Our target was putative comE operon protein 1 from Oceanococcus atlanticus: MLLAVLIHTWVWAAPVNINTASRERLDEELSGIGSVLADRIVRYREAHGPFRSPDEIQNVPYIGVKTFEKNRQRIQVQD

We started from this antibody Fv, its heavy chain (HC) and light chain (LC) each numbered sequentially: VH: EVQLVESGGGLVKPGGSLKLSCAASGFTFSSHYMSWVRQTPEKRLEWVAMINPVTGFPYYPDSVKGRFTISRDNAKNTLYLQMSSLRSEDTAMYYCARNTEDGAFDYWGQGTLVTVSS VL: DIQMTQSPASQSASLGESVTITCLASQTILYVLAWYQQKPGKSPQLLIYAADNLADGVPSRFSGSGSGTKFSFKISSLQAEDFVSYYCQQNLHGIITFGGGTKLEIK

The two are predicted to dock like this:
């Protein structure tokens, strides 16, 4: 029986700071967030100031609980 | 079937206040964004408020910000619009409308008329 | 705010003809554009969403196209009930604006 110690490398998806990430990065990196929602994230932070917590992304129109939970581990508001 | 029924319209003097209600049925109200859209006597359509179904966060155009307050009661399937500091240009038919995820309004009520006149 | 310029404001046409209505956005709205029909004394009804998708139950003679800043709405083979008013609407940034409307009249 071969020992299962050969490869145990975990590659974590890089965090995405929703206060500083570009539209393009938001679109590319966050699951369920395409060009329209990415633009709304940027518009929201420009109009209302920076997000204070990751869950505040749900105030961006049409980003709901399902989309937030999919991205919970990736979303940051500070580096 | 989806139904939206507005009420509370009427005649009010400039500077006055009025609260509109919209009774919703035939869908899961608590899962949908809802809006108020008005139509002026000149037939222009103007969006005036939208509310997040989960957080209750409201959205307004500059023309009504500070004067109108949208709210919802998910337990009663009811949408509200509190209007204050009313002006003659607020005279319109006020519609309750259900938002879609792609940014449209797929169901509209029949409207309630608000007239702001001396 | 994104200004929507809808043209023409009114249009005459005959039964069986085709017409095209245009909406121009003052800045890109990607594809986030809808078209509505409004019969006299009635509330608006959704015809087209996301620029080119027919809403449920809408006849195939209605169509939409465009992206970015220029959008078109076409009615093929005009029926008597089509001589009413039409509006475009954008919602890219969460601040929603409508075009000025087009009244379609029978020639």
């Amino acid at each position: 029986m071969l020992l299962a110690v050969l490869i145990h490398t975990w590659v974590w998806a890089a965090p995405v700071n929703i206060n500083t990430a570009s539209r393009e990065r938001l679109d590319e990196e966050l699951s369920g967030i395409g060009s329209v929602l990415a633009d709304r994230i940027v518009r929201y932070r420009e109009a209302h100031g920076p997000f204070r917590s990751p869950d505040e992304i749900q105030n961006v129109p049409y980003i709901g609980v399902k989309t937030f939970e999919k991205n919970r581990q990736r979303i940051q508001v500070q580096d | 079937e989806v139904q939206l029924v507005e009420s509370g319209g009427g005649l009010v003097k400039p500077g006055g206040s009025l609260k509109l209600s919209c009774a919703a049925s035939g869908f899961t109200f608590s899962s949908h964004y809802m809006s108020w859209v008005r139509q002026t006597p000149e037939k222009r359509l103007e969006w005036v408020a939208m509310i997040n179904p989960v957080t209750g966060f409201p959205y307004y155009p500059d023309s009504v910000k500070g004067r109108f307050t949208i709210s919802r009661d998910n337990a009663k399937n009811t949408l509200y619009l509190q209007m204050s500091s009313l002006r003659s240009e607020d005279t319109a038919m006020y519609y309750c409308a259900r938002n879609t995820e792609d940014g449209a309004f797929d169901y509209w009520g029949q409207g309630t008329l608000v007239t702001v006149s001396s | 705010d994104i200004q929507m310029t809808q043209s023409p404001a009114s249009q005459s046409a005959s039964l069986g003809e085709s017409v095209t209505i245009t909406c121009l956005a003052s800045q890109t709205i990607l594809y986030v554009l809808a078209w509505y029909q409004q019969k006299p004394g009635k509330s608006p009804q959704l015809l087209i969403y996301a620029a080119d998708n027919l809403a449920d139950g809408v006849p195939s003679r209605f169509s939409g196209s465009g992206s970015g800043t220029k959008f078109s709405f076409k009615i093929s083979s005009l029926q008597a009930e089509d001589f009413v008013s039409y509006y475009c609407q954008q919602n890219l940034h969460g601040i929603i604006t409508f075009g000025g409307g087009t009244k379609l009249e029978i020639k």

Every structure and effect on binding here came from computation, not experiment.

Step one changed HC asparagine 52 to phenylalanine and HC phenylalanine 57 to methionine. The asparagine had hydrogen-bonded to the backbone of target Gln58, and the phenylalanine had rested against target Tyr44, His48 and Asn59. These mutations yielded a looser predicted binder, so we kept the starting design. The complex could not be modelled reliably, leaving no contacts to explain the loss.

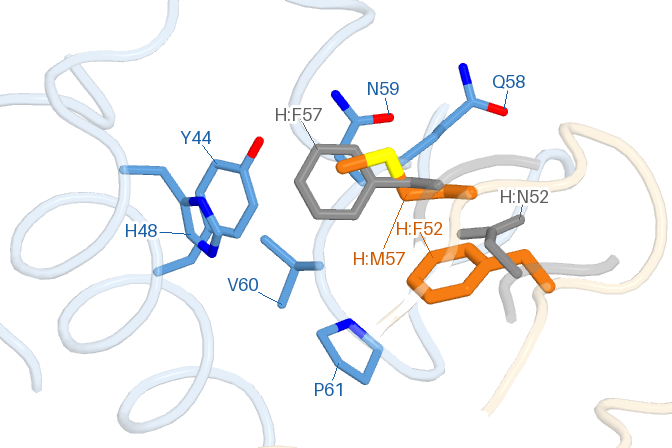
HC asparagine 52 to phenylalanine and phenylalanine 57 to methionine, old side chains gray and new orange, with target residues including Tyr44, His48, Gln58 and Asn59 in blue. These views use one predicted model apiece and draw its polar contacts as dashes; the text counts only contacts that most of the models share.

Step two took HC tyrosine 33 to alanine. The tyrosine had lain against target Pro61 and Tyr62, hydrogen-bonding to the latter's backbone. Once mutated, the binder was expected to grip far more loosely, and we dropped it. No trustworthy structure emerged, but a methyl group could presumably replace neither the ring nor its hydroxyl.

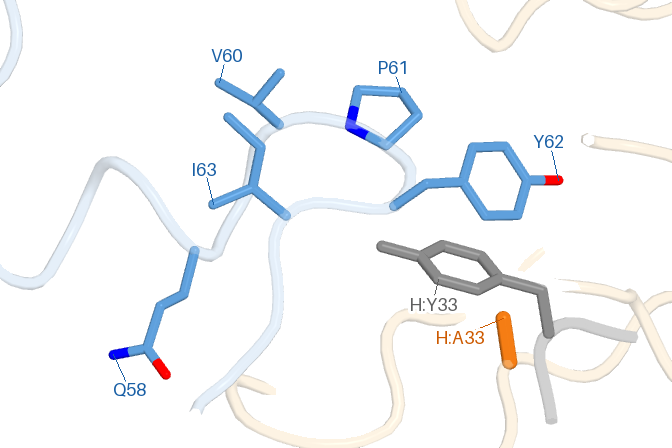
HC tyrosine 33 to alanine, with target Pro61 and Tyr62.

Step three changed LC glycine 94 to methionine, at a CDR-L3 position with no lasting target contact. This was flagged as probably tighter in the prediction, and became the best design so far. The methionine reached target Tyr44, His48 and Pro61, while LC His93 gained a hydrogen bond to target Arg43. A flexible, nonpolar side chain likely filled space among those rings that glycine had left empty.

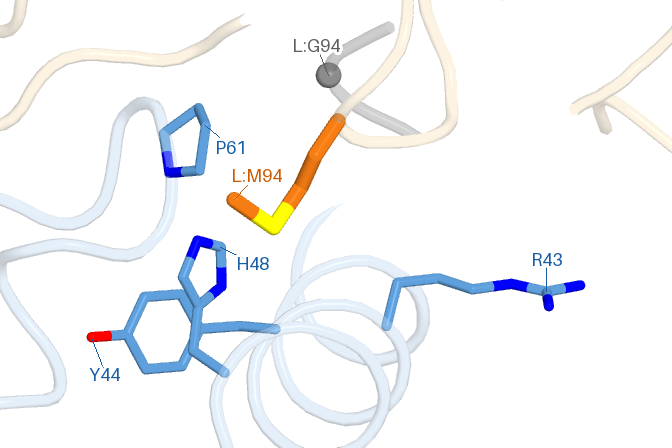
LC glycine 94 to methionine, with target Arg43, Tyr44, His48 and Pro61.

Step four paired HC proline 58 to lysine with LC leucine 92 to methionine. The proline had made no consistent contact; the leucine had touched target Val36 and Asp39, its backbone hydrogen-bonding to target Arg40. This variant was a better predicted binder, and we carried both mutations forward. Both positions kept their contact patterns, although HC Thr55 now also leaned on target Asn59. That hardly explained the gain, and neither mutation could take sole credit.

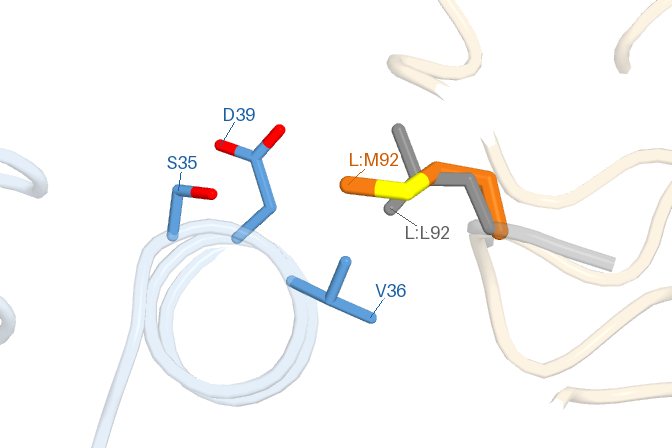
LC leucine 92 to methionine, with target Ser35, Val36 and Asp39.

Step five took HC tyrosine 33 to arginine, again replacing the ring beside target Pro61 and Tyr62. Applied to the best design so far, it yielded a far looser predicted binder and was discarded. With no dependable model, we could only infer that length and hydrogen-bonding ability were no substitute for tyrosine's shape.

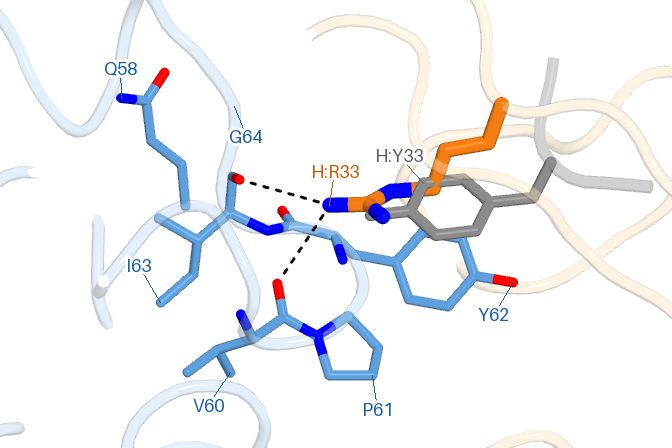
HC tyrosine 33 to arginine, with target Pro61 and Tyr62.

Step six changed HC threonine 55 to phenylalanine. This CDR-H2 threonine had touched target Gln58 and Asn59, hydrogen-bonding to the latter. With the mutation made, the computed grip was much weaker, so threonine stayed. The binder could not be placed with confidence; perhaps a bulky ring without a hydroxyl suited this polar spot poorly.

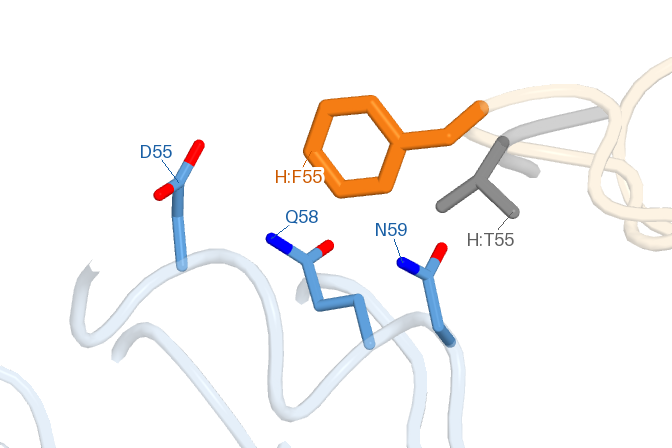
HC threonine 55 to phenylalanine, with target Asp55, Gln58 and Asn59.

Step seven combined HC threonine 100 to leucine with LC methionine 94 to asparagine. The threonine's backbone had hydrogen-bonded to target Tyr62, and the methionine had nestled against target Arg43, Tyr44, His48 and Pro61. The prediction flagged the pair as probably looser, and we kept neither. Leucine preserved the backbone bond, but asparagine reached only target Pro61, making lost packing the likelier cause.

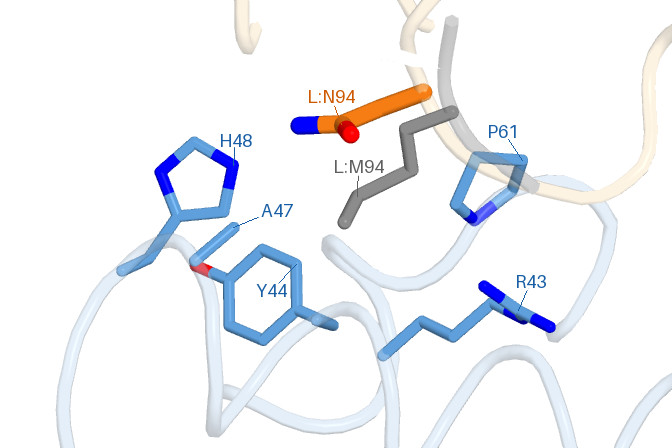
LC methionine 94 to asparagine, with target Arg43, Tyr44, His48 and Pro61.

Step eight changed HC tyrosine 33 to tryptophan and HC tyrosine 59 to histidine. Both tyrosines had touched target Pro61, hydrogen-bonding to the target backbone at Tyr62 and Asn59 respectively. The variant was a far worse predicted binder and was set aside. Histidine kept its predecessor's contacts, while tryptophan spread across target Asn59 through Tyr62 but lost the backbone bond. Target Tyr62 also traded HC Thr100 and HC Glu101 for HC Asn99 and LC Asn91. The larger ring may have disturbed the fit, though neither mutation was tried alone.

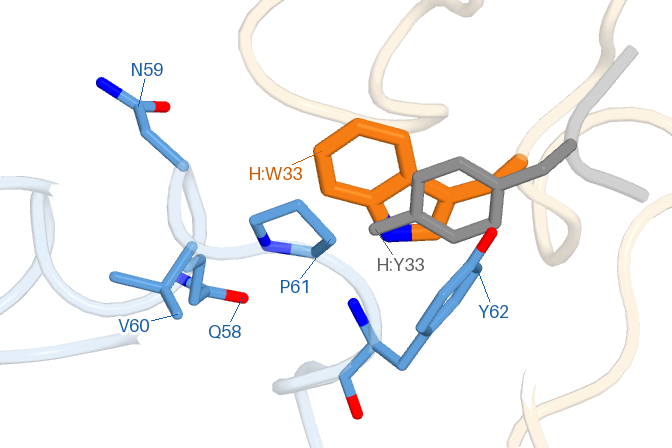
HC tyrosine 33 to tryptophan, with target Asn59, Val60, Pro61 and Tyr62.

Step nine took HC tyrosine 59 to asparagine, replacing the partner of target Pro61 and the Asn59 backbone. This yielded a much looser predicted binder, so tyrosine remained. Asparagine lost both interactions and merely grazed target His48, probably because it was too short to span the gap.

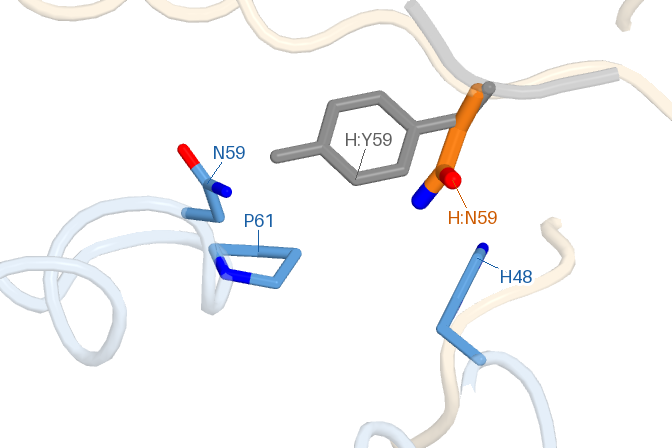
HC tyrosine 59 to asparagine, with target His48, Asn59 and Pro61.

Step ten changed LC methionine 92 to alanine, where the side chain had met target Val36 and Asp39 and the backbone had bonded to target Arg40. Once changed, the binder was expected to hold more loosely, and we kept methionine. Alanine only brushed target Arg40, suggesting that a longer side chain both supplied packing and helped position the backbone.

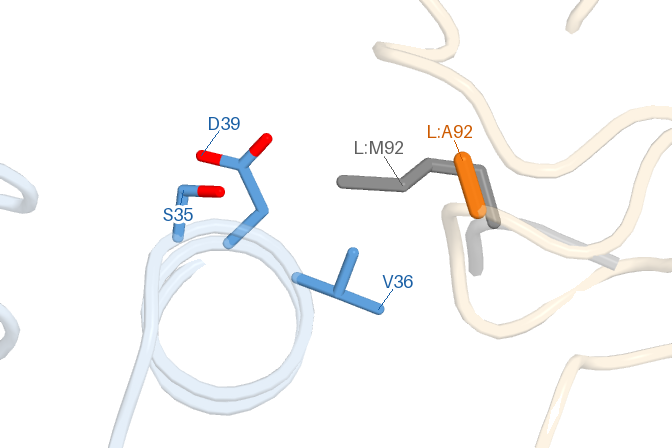
LC methionine 92 to alanine, with target Ser35, Val36 and Asp39.

Step eleven took LC leucine 30 to aspartate, in CDR-L1, where leucine had touched target Ser35 and Val36. Its predicted binding was flagged as probably indistinguishable from the best design so far, and leucine stayed. Aspartate still touched the valine and now hydrogen-bonded to the serine, perhaps an even trade for the lost nonpolar contact.

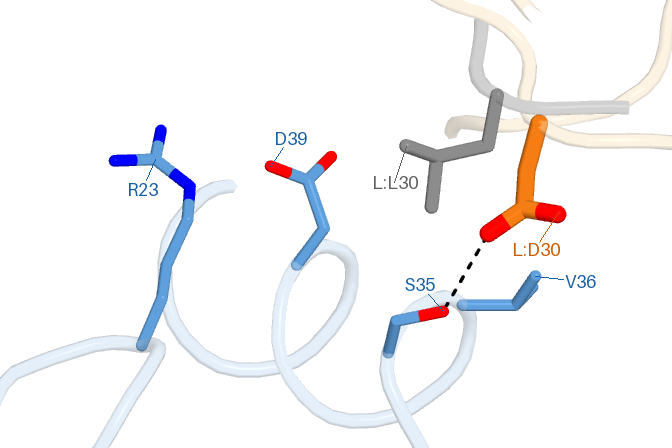
LC leucine 30 to aspartate, with target Ser35 and Val36.

Step twelve changed HC asparagine 99 to aspartate and HC glutamate 101 to asparagine, both in CDR-H3. The old asparagine had only skimmed target Tyr62, while the glutamate had pressed against it. This variant was a better predicted binder and became the best design so far. HC Asp99 and LC Asn91 now both touched and hydrogen-bonded to target Tyr62, while HC Asn101 scarcely reached it and HC Thr100 lost its backbone bond. HC Val54 also met target Val65. The relocated carboxylate plausibly offered the tyrosine's hydroxyl a well-placed acceptor, but the credit belonged to the pair.

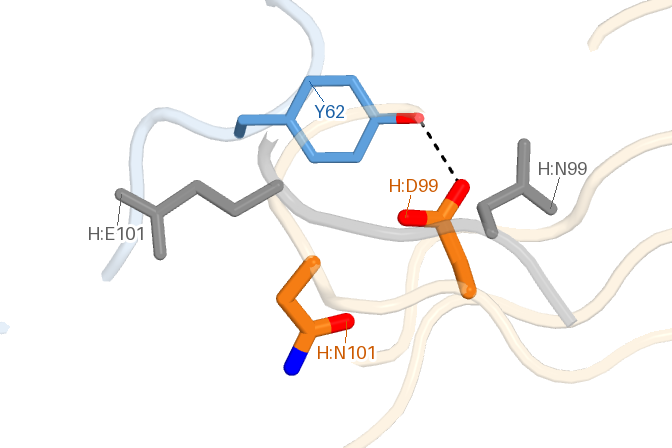
HC asparagine 99 to aspartate and glutamate 101 to asparagine, with target Tyr62.

Step thirteen took HC phenylalanine 57 to leucine, replacing the ring against target Tyr44, His48 and Asn59. It yielded a looser binder in the model and was not kept. Of those three, leucine reached only Asn59, so the target's two aromatic side chains probably needed a larger, flatter partner.

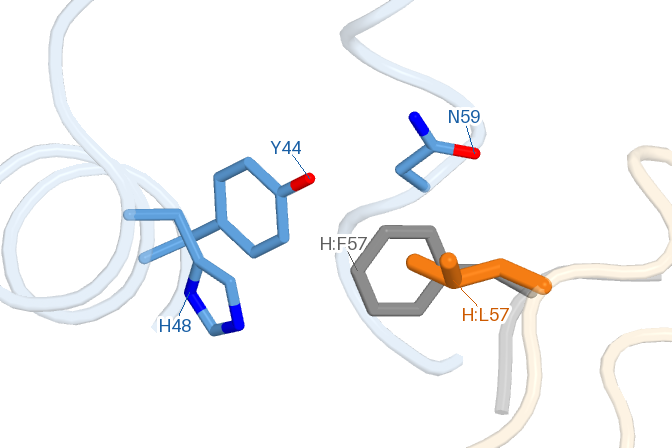
HC phenylalanine 57 to leucine, with target Tyr44, His48 and Asn59.

Step fourteen changed HC asparagine 101 to glutamate and LC methionine 94 to glycine. The asparagine had grazed target Tyr62, and the methionine had covered target Tyr44, His48 and Pro61. With both reversions made, the predicted grip was far looser, and we dropped them. Glycine gave up nearly all that packing. Glutamate and the HC Thr100 backbone regained target Tyr62, but HC Asp99 lost it. Either loss could have contributed.

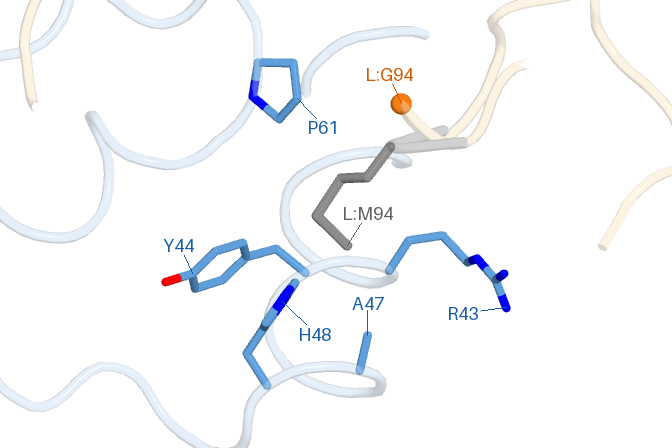
LC methionine 94 to glycine, with target Tyr44, His48 and Pro61.

Step fifteen paired HC valine 54 to tyrosine with LC valine 32 to alanine. The first valine had touched target Gln58 and Val65, the second target Val36. The calculation flagged this as probably looser, so both valines stayed. Tyrosine shifted onto target Gly64 and Val65, alanine hardly reached target Val36, and LC Asn91 let go of target Tyr62. Added bulk, lost bulk or both may have unsettled the interface.

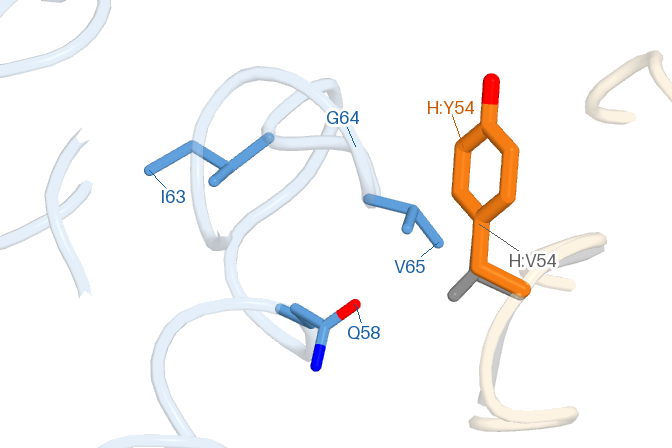
HC valine 54 to tyrosine, with target Gln58, Gly64 and Val65.

Step sixteen combined HC tyrosine 59 to asparagine with LC asparagine 91 to histidine. The tyrosine had engaged target Asn59 and Pro61; LC Asn91 had hydrogen-bonded to target Tyr62 and, through its backbone, to target Arg40. The variant was a far worse predicted binder and was discarded. HC Asn59 found no stable partner, and histidine kept only the backbone bond. Losing the tyrosine had already been very costly alone, so histidine's share remained unclear.

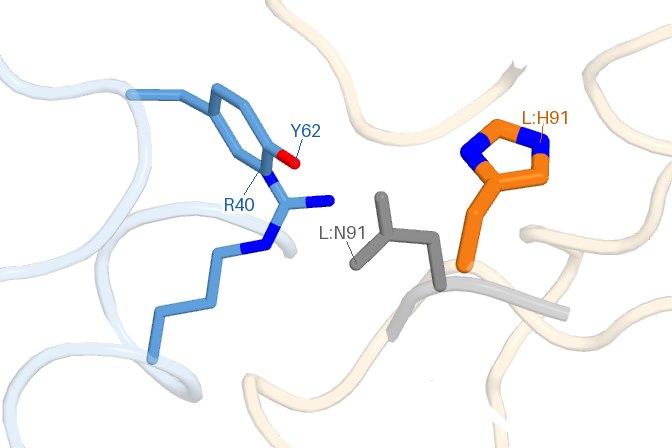
LC asparagine 91 to histidine, with target Arg40 and Tyr62.

The best design overall came from step twelve and was predicted to bind far better than the start, with a confidently modelled interface. It carried HC Lys58, HC Asp99, HC Asn101, LC Met92 and LC Met94: VH: EVQLVESGGGLVKPGGSLKLSCAASGFTFSSHYMSWVRQTPEKRLEWVAMINPVTGFKYYPDSVKGRFTISRDNAKNTLYLQMSSLRSEDTAMYYCARDTNDGAFDYWGQGTLVTVSS VL: DIQMTQSPASQSASLGESVTITCLASQTILYVLAWYQQKPGKSPQLLIYAADNLADGVPSRFSGSGSGTKFSFKISSLQAEDFVSYYCQQNMHMIITFGGGTKLEIK

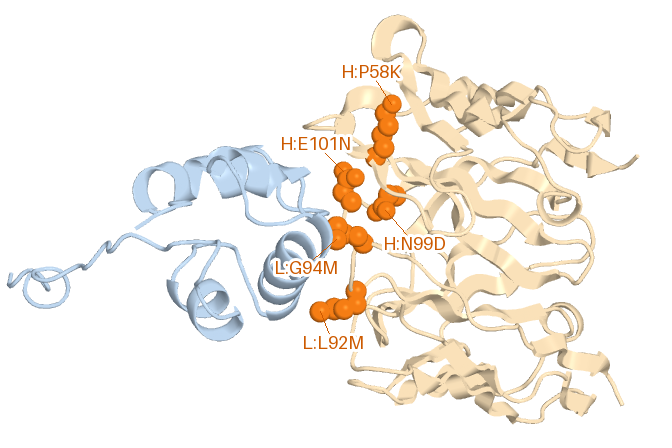
The whole final complex, target pale blue and binder pale orange, with side chains that differ from the start as orange spheres.

So what did this target want? Along its loop around Pro61 and Tyr62, the predictions favored tyrosines at HC 33 and HC 59, each combining ring packing with a hydrogen bond to the target backbone. They favored HC Asp99 together with HC Asn101, an arrangement in which the aspartate and LC Asn91 hydrogen-bonded to target Tyr62. Beside target Asn59 they preferred the small, polar HC Thr55.

On the target's helices, they favored side chains with reach: an aromatic ring at HC 57 and methionine at LC 94 against target Tyr44 and His48, and a long nonpolar residue at LC 92 against target Val36. LC 30 tolerated either leucine or aspartate.

The predictions argued against replacing either tyrosine, shortening HC 57, LC 92 or LC 94, or putting a bulky ring at HC 55. They rewarded filling unused space while leaving the tyrosines' hydrogen bonds intact.